# Minibinder mutations against an FMN-dependent NADH-azoreductase

The target is an FMN-dependent NADH-azoreductase from Bacillaceae, a flavoenzyme that cleaves azo bonds. The site is mostly loops, with a few helix and strand residues, and the binder is a 65-residue helical miniprotein.

Target sequence: MTKQHSIILINGSMNEHSLTKKLLQNIADKLKNQANVSIIDVRELQLPVYDPGMEPPDAVLKLSKELKNADGVIAASPEYHGSFTGSMKNLLDFFGAQEFEQKPIGLATVTGGMKSGTNTLNHLRLVFRNLHGNVIPAQFAISQKETTASLKLDEETDLRLVKFVQSFEDEVTKQHLFNEHRRTEPS

Starting binder: MRIETFDDLFDFGFKEARDIYERRHGPNPSDDTFDRLLNRVYSKAKRLWDRLGPNNSAELWRRAL

Folding the sequences together gives this model.
Amino acid sequence: MTKQHSIILINGSMNEHSLTKKLLQNIADKLKNQANVSIIDVRELQLPVYDPGMEPPDAVLKLSKELKNADGVIAASPEYHGSFTGSMKNLLDFFGAQEFEQKPIGLATVTGGMKSGTNTLNHLRLVFRNLHGNVIPAQFAISQKETTASLKLDEETDLRLVKFVQSFEDEVTKQHLFNEHRRTEPS
Amino acid sequence: MRIETFDDLFDFGFKEARDIYERRHGPNPSDDTFDRLLNRVYSKAKRLWDRLGPNNSAELWRRAL
């Protein structure tokens, strides 16, 4: 009995032609046989700056419903000034535990120079943990110098990405099985 | 030098532009510099591809500067 998981990929880049978007497209292609995949582009949402007193935009309300129903999330951001983008943080400020609690979260980053992306990934991890997400141990970082503008990956780098995607898929499956077990057990 | 797809042209153009930038400004530009360069190169590649397709686009890239 095969269930199609719902996976949301969040692109935190405001650059229409970013490598981050192409990375998420590659991840989506690797997931497509096992899952229904949606890529959410923060640029296209055109969100206002979060104000806790504002009425949530319709785009946020729609995405909240999609996130609540998702079996897993992968978030990717370029590294700007040693961290993930302000637009990603702004998006995440509209949500809380309702959207992310216990949900498997995979993290990825694309860096500009010879940087490892460690700070960006650690900062994202802290934010998603605060949202009660189950941020998985595996993560992915690539420098723009390790690839091309269209994100043509060599064999070694592609294998690293495959392993990240497989790790994420495993965590989604584990969480699903646990949720099914908990639903059917009396205690 | 083989440019058979749009992505081939995009990759070629970005490498050319990055090489020029790094010769003028050094090898580690700010993170947002790559995004701006990416956008400029994409726009040029799109215009050339829409007009000419795969034929001679690499040579025309250099002439159009």

All structures and shifts in binding here are computed, and none has been checked by experiment. Target residues are always labelled as such; the rest are the binder's.

## D11L

D11L ranks far lower than the start. On helix 1, D11 hydrogen-bonds to target T148 and S150 and to the backbone of target A149 and S150, and forms a salt bridge with target K152. Leucine can make none of these bonds, which probably explains why no reliable bound arrangement emerges. The start remains the working design.

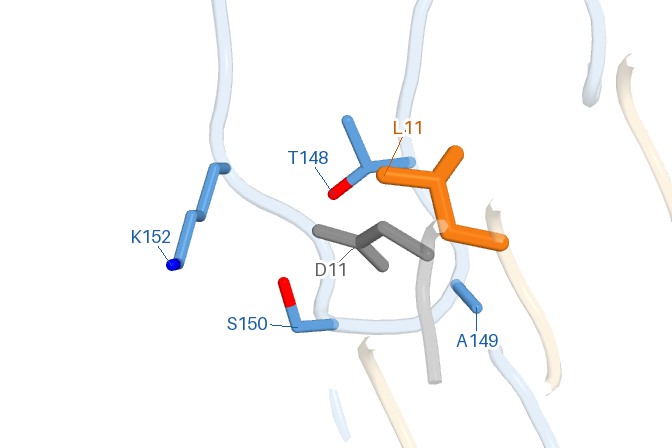
D11L beside target T148, A149, S150 and K152, with the old side chain gray, the new one orange and target residues blue. Each close-up shows one of several predicted models, with close polar atoms joined by dashes; the text goes by what most predictions agree on, which may be fewer bonds.

## F10Y/D32Q/F34I

Predicted binding is improved with F10Y/D32Q/F34I, which becomes the working design. On helix 2, D32 has no lasting contact, whereas Q32 rests against target Y80 and hydrogen-bonds to target H81. Y10 keeps target A149 but loses target S150, and I34 keeps target G112 but loses target Q144. The longer, neutral glutamine is a plausible contributor, but no mutation is tested alone.

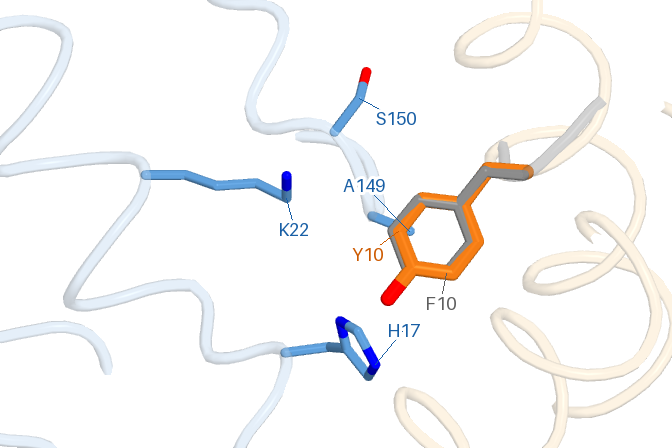
F10Y with target H17, K22, A149 and S150.

## N28S

N28S leaves predicted binding essentially unchanged. N28, in the loop before helix 2, hydrogen-bonds to target K145, which the shorter serine hardly reaches. That bond seems to be worth little, and N28 stays.

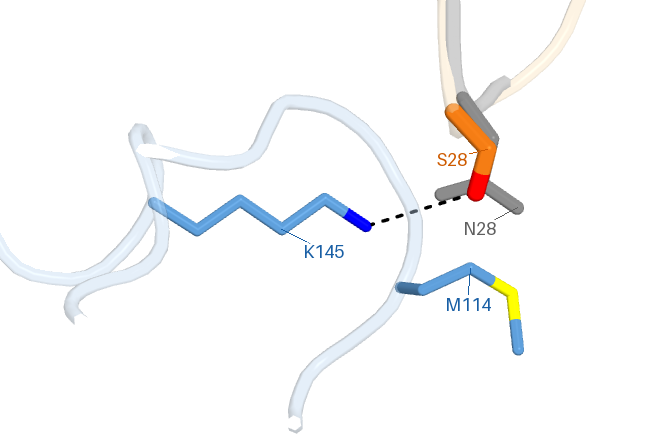
N28S near target M114 and K145.

## I34K

I34K is predicted to destabilize the complex and is dropped. Lysine lies against target Q144 instead of target G112, and R18 loses its hydrogen bond to target Q144. A flexible, charged side chain may fill this spot poorly and disturb R18.

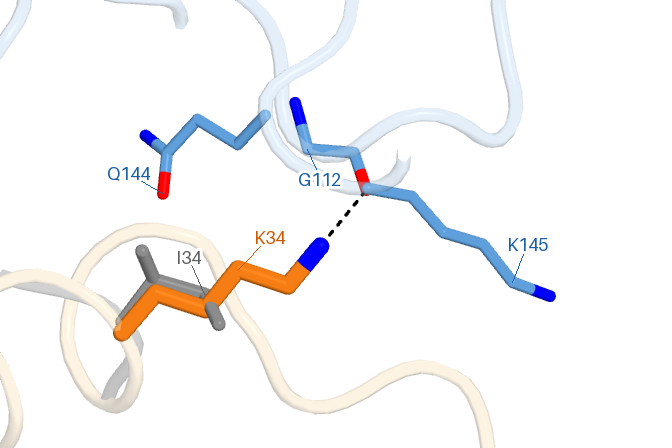
I34K with target G112, Q144 and K145.

## D11R

With D11R, predicted binding is greatly reduced. The binder can no longer be placed with confidence. Arginine is probably too long to reproduce the aspartate's hydrogen bonds, and it would bring positive charge toward target K152. D11 stays.

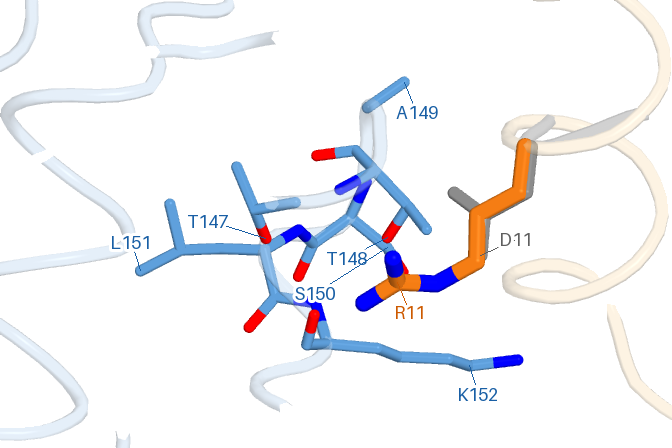
D11R overlaid on the working design's pose, beside target residues T147 through K152.

## I34Y/W61L

I34Y/W61L ranks higher, and both mutations carry forward. Y34 spans target G112 and Q144, where isoleucine reaches only the glycine, and R18 gains a hydrogen bond to the backbone of target Q144. Position 61, on helix 3, has no persistent contact either way. The ring's reach is the likelier cause, although L61 could act through the binder's fold.

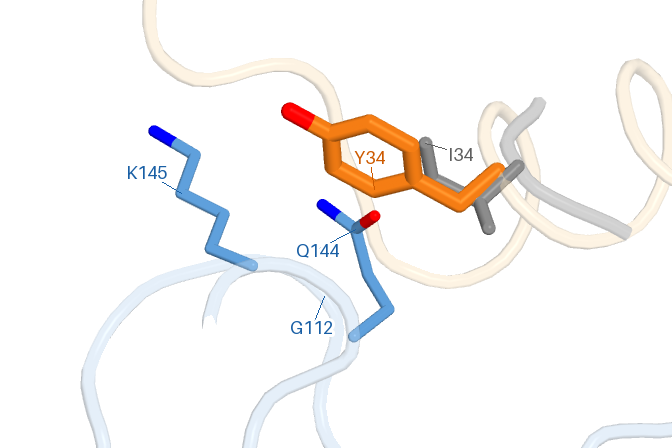
I34Y with target G112, Q144 and K145.

## E22R/Y34F

Predicted binding is reduced by E22R/Y34F, so neither is kept. F34 retains the tyrosine's packing partners. On helix 1, E22 only grazes target K145, and R22 has no stable contact. Reversing the charge near that lysine may be the cost, but the lost hydroxyl could also matter.

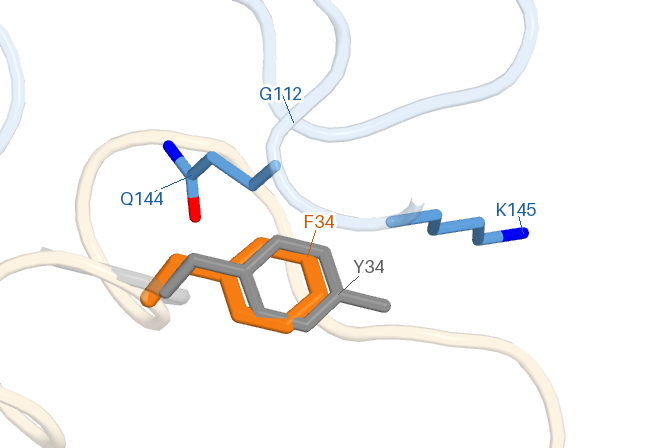
Y34F with target G112, Q144 and K145.

## Y34K/D35P

Y34K/D35P ranks far lower and is discarded. No convincing bound pose is found. In the working design, Y34 covers target G112 and Q144, while D35 hydrogen-bonds to target N15 and Y80. The pair removes both ring and carboxylate, and proline probably distorts helix 2, though their shares cannot be separated.

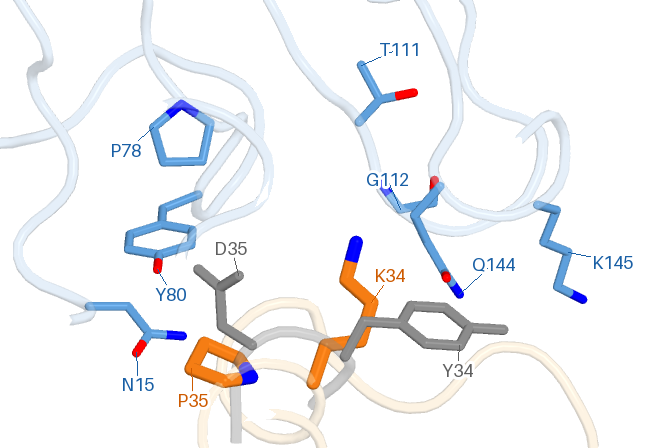
Y34K/D35P with target N15, Y80, G112, Q144 and their neighbors.

## D8W

D8W is predicted to destabilize the complex. On helix 1, D8 forms a salt bridge with target K152, while tryptophan finds no steady partner. Losing the charge pair with nothing in return is the simplest explanation, and D8 stays.

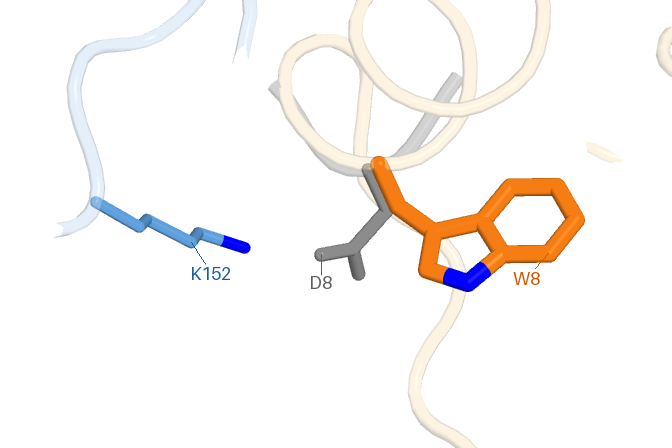
D8W beside target K152.

## D31M

D31M is predicted to stabilize the complex and joins the working design. On helix 2, D31 hydrogen-bonds to the backbone of target G112, but sits close to the negative charge of target E79. Methionine gives up that bond and nestles against target Y80, V110, T111, G112 and Q144. P29 also gains a backbone hydrogen bond with target G113. This single mutation likely helps both by relieving repulsion and by fitting a flexible, nonpolar chain against the target.

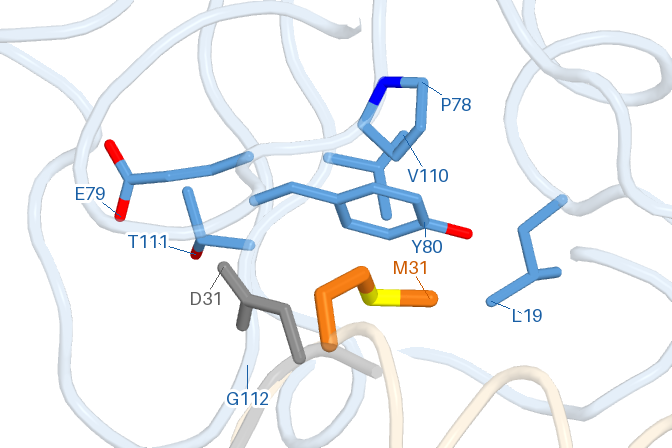
D31M among target L19, P78, E79, Y80, V110, T111 and G112.

## F14Y/Q32K/Y34F

F14Y/Q32K/Y34F ranks about level with the working design, which stays as it is. On helix 1, Y14 trades packing against target Q144 for a hydrogen bond to it. K32 keeps the glutamine's contacts with target Y80 and H81, and F34 packs as Y34 does. Unless effects cancel, the Y34 hydroxyl is dispensable, which points toward E22R as the liability in E22R/Y34F.

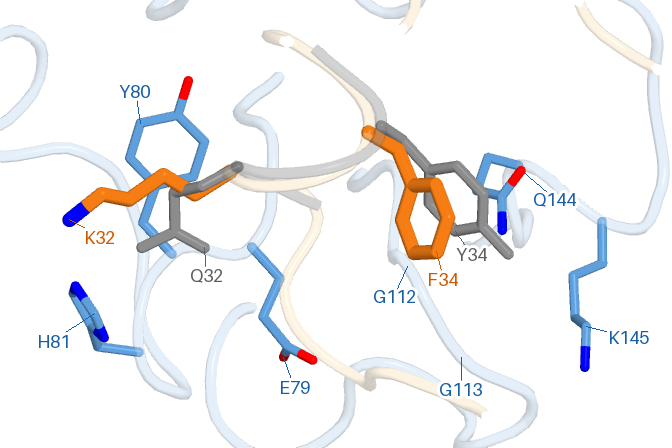
Q32K and Y34F with target Y80, H81, G112, Q144 and nearby residues.

## N39L/Y42L

Predicted binding is about the same with N39L/Y42L, and the pair is not adopted. Further along helix 2, N39 hydrogen-bonds to target N15 and the backbone of target H17, whereas L39 simply leans on target N15. L42 touches target H17 as tyrosine does. Nonpolar contact appears to be an adequate substitute here.

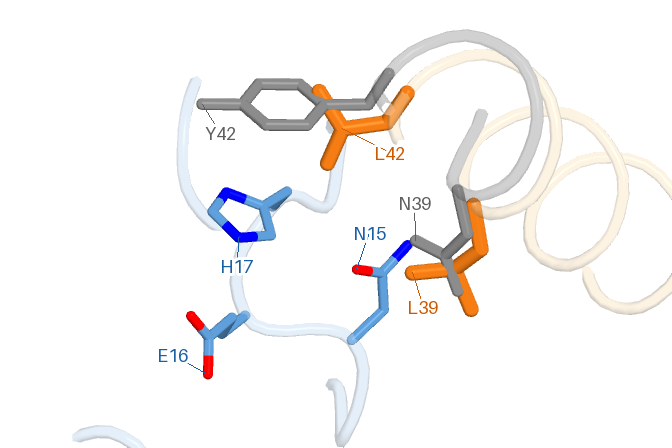
N39L/Y42L beside target N15, E16 and H17.

## D11N/N28D

D11N/N28D has little effect on predicted binding and is not carried forward. N11 keeps the hydrogen bonds to target S150 and the backbone of target A149 and S150, although the bond to target T148 and both salt bridges to target K152 disappear. D28 loses the asparagine's bond to the backbone of target M114 and only brushes target G112 and G113.

Set beside D11L and D11R, this suggests that size and hydrogen bonding matter more than charge at position 11. It also suggests that the lost salt bridge does not fully explain D8W.

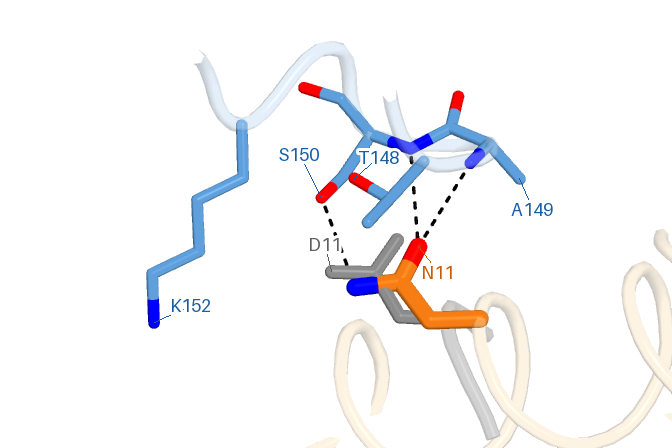
D11N with target T148, A149, S150 and K152.

## F14I/R18H

F14I/R18H ranks lower and is set aside. Both helix 1 positions lose their hold on target Q144: I14 reaches only target A149, and the shorter H18 lacks the arginine's hydrogen bonds. Y34 also loses target G112 and L38 loses target L19, so the seating of helix 2 may suffer too.

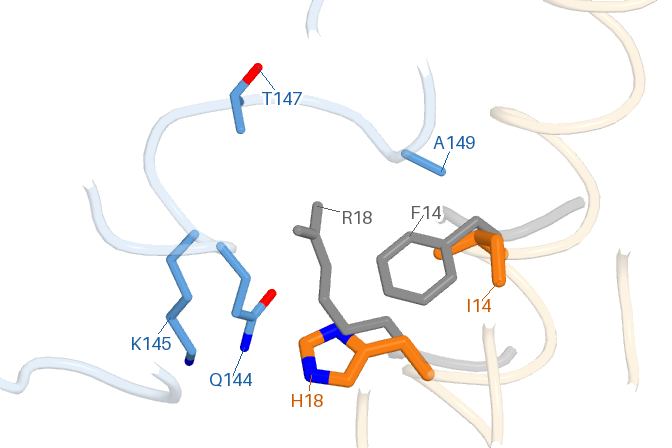
F14I/R18H with target Q144, K145, T147 and A149.

## D7E/F14V/Y42S

D7E/F14V/Y42S reduces predicted binding and is not kept. E7 still contacts target S150 and S42 still contacts target H17, but V14 falls short of target Q144. Y34 and L38 lose the same contacts as in F14I/R18H, and P29 loses its bond to target G113. Both designs put a smaller, branched residue at 14, making that the main suspect, though neither isolates it.

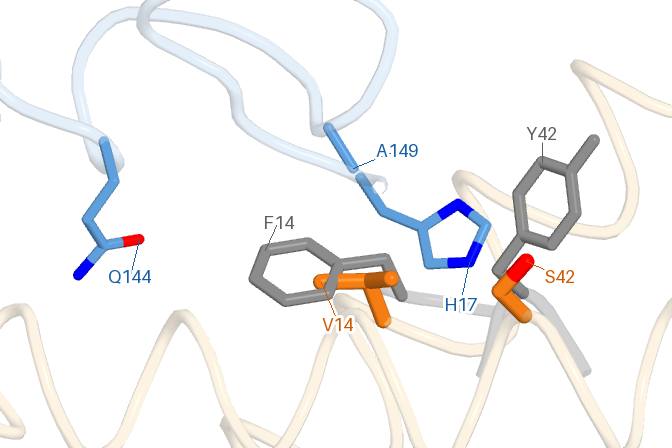
F14V and Y42S with target H17, Q144 and A149.

## F10Y/D31M/D32Q/F34Y/W61L

The best design carries these five mutations and ranks far higher than the start, with a confidently predicted interface.

Final binder: MRIETFDDLYDFGFKEARDIYERRHGPNPSMQTYDRLLNRVYSKAKRLWDRLGPNNSAELLRRAL

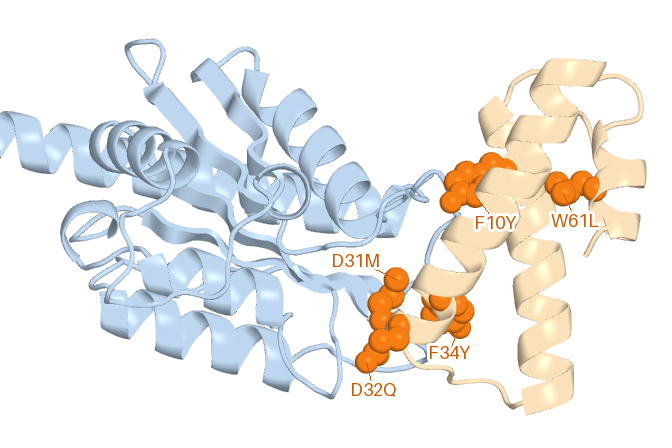
The final complex, with the target pale blue, the binder pale orange and side chains that differ from the start as orange spheres.

## What this target wants

On helix 1, the predictions favor a short hydrogen-bonding residue at 11, aspartate or apparently asparagine, facing the loop around target S150. They also favor an aromatic ring at 14 and arginine at 18 against target Q144, with acidic residues retained at 8 and 22 near target K152 and K145.

On helix 2, they favor methionine over aspartate at 31, near target E79, and probably a long polar residue at 32 and a ring at 34. D35 is worth keeping for its bonds to target N15 and Y80. Positions 39 and 42, like loop position 28, look more tolerant.

The predictions argue against leucine or arginine at 11, tryptophan at 8 and lysine at 34. On the less certain evidence of combined mutations, they also disfavor small branched residues at 14, histidine at 18, arginine at 22 and proline at 35.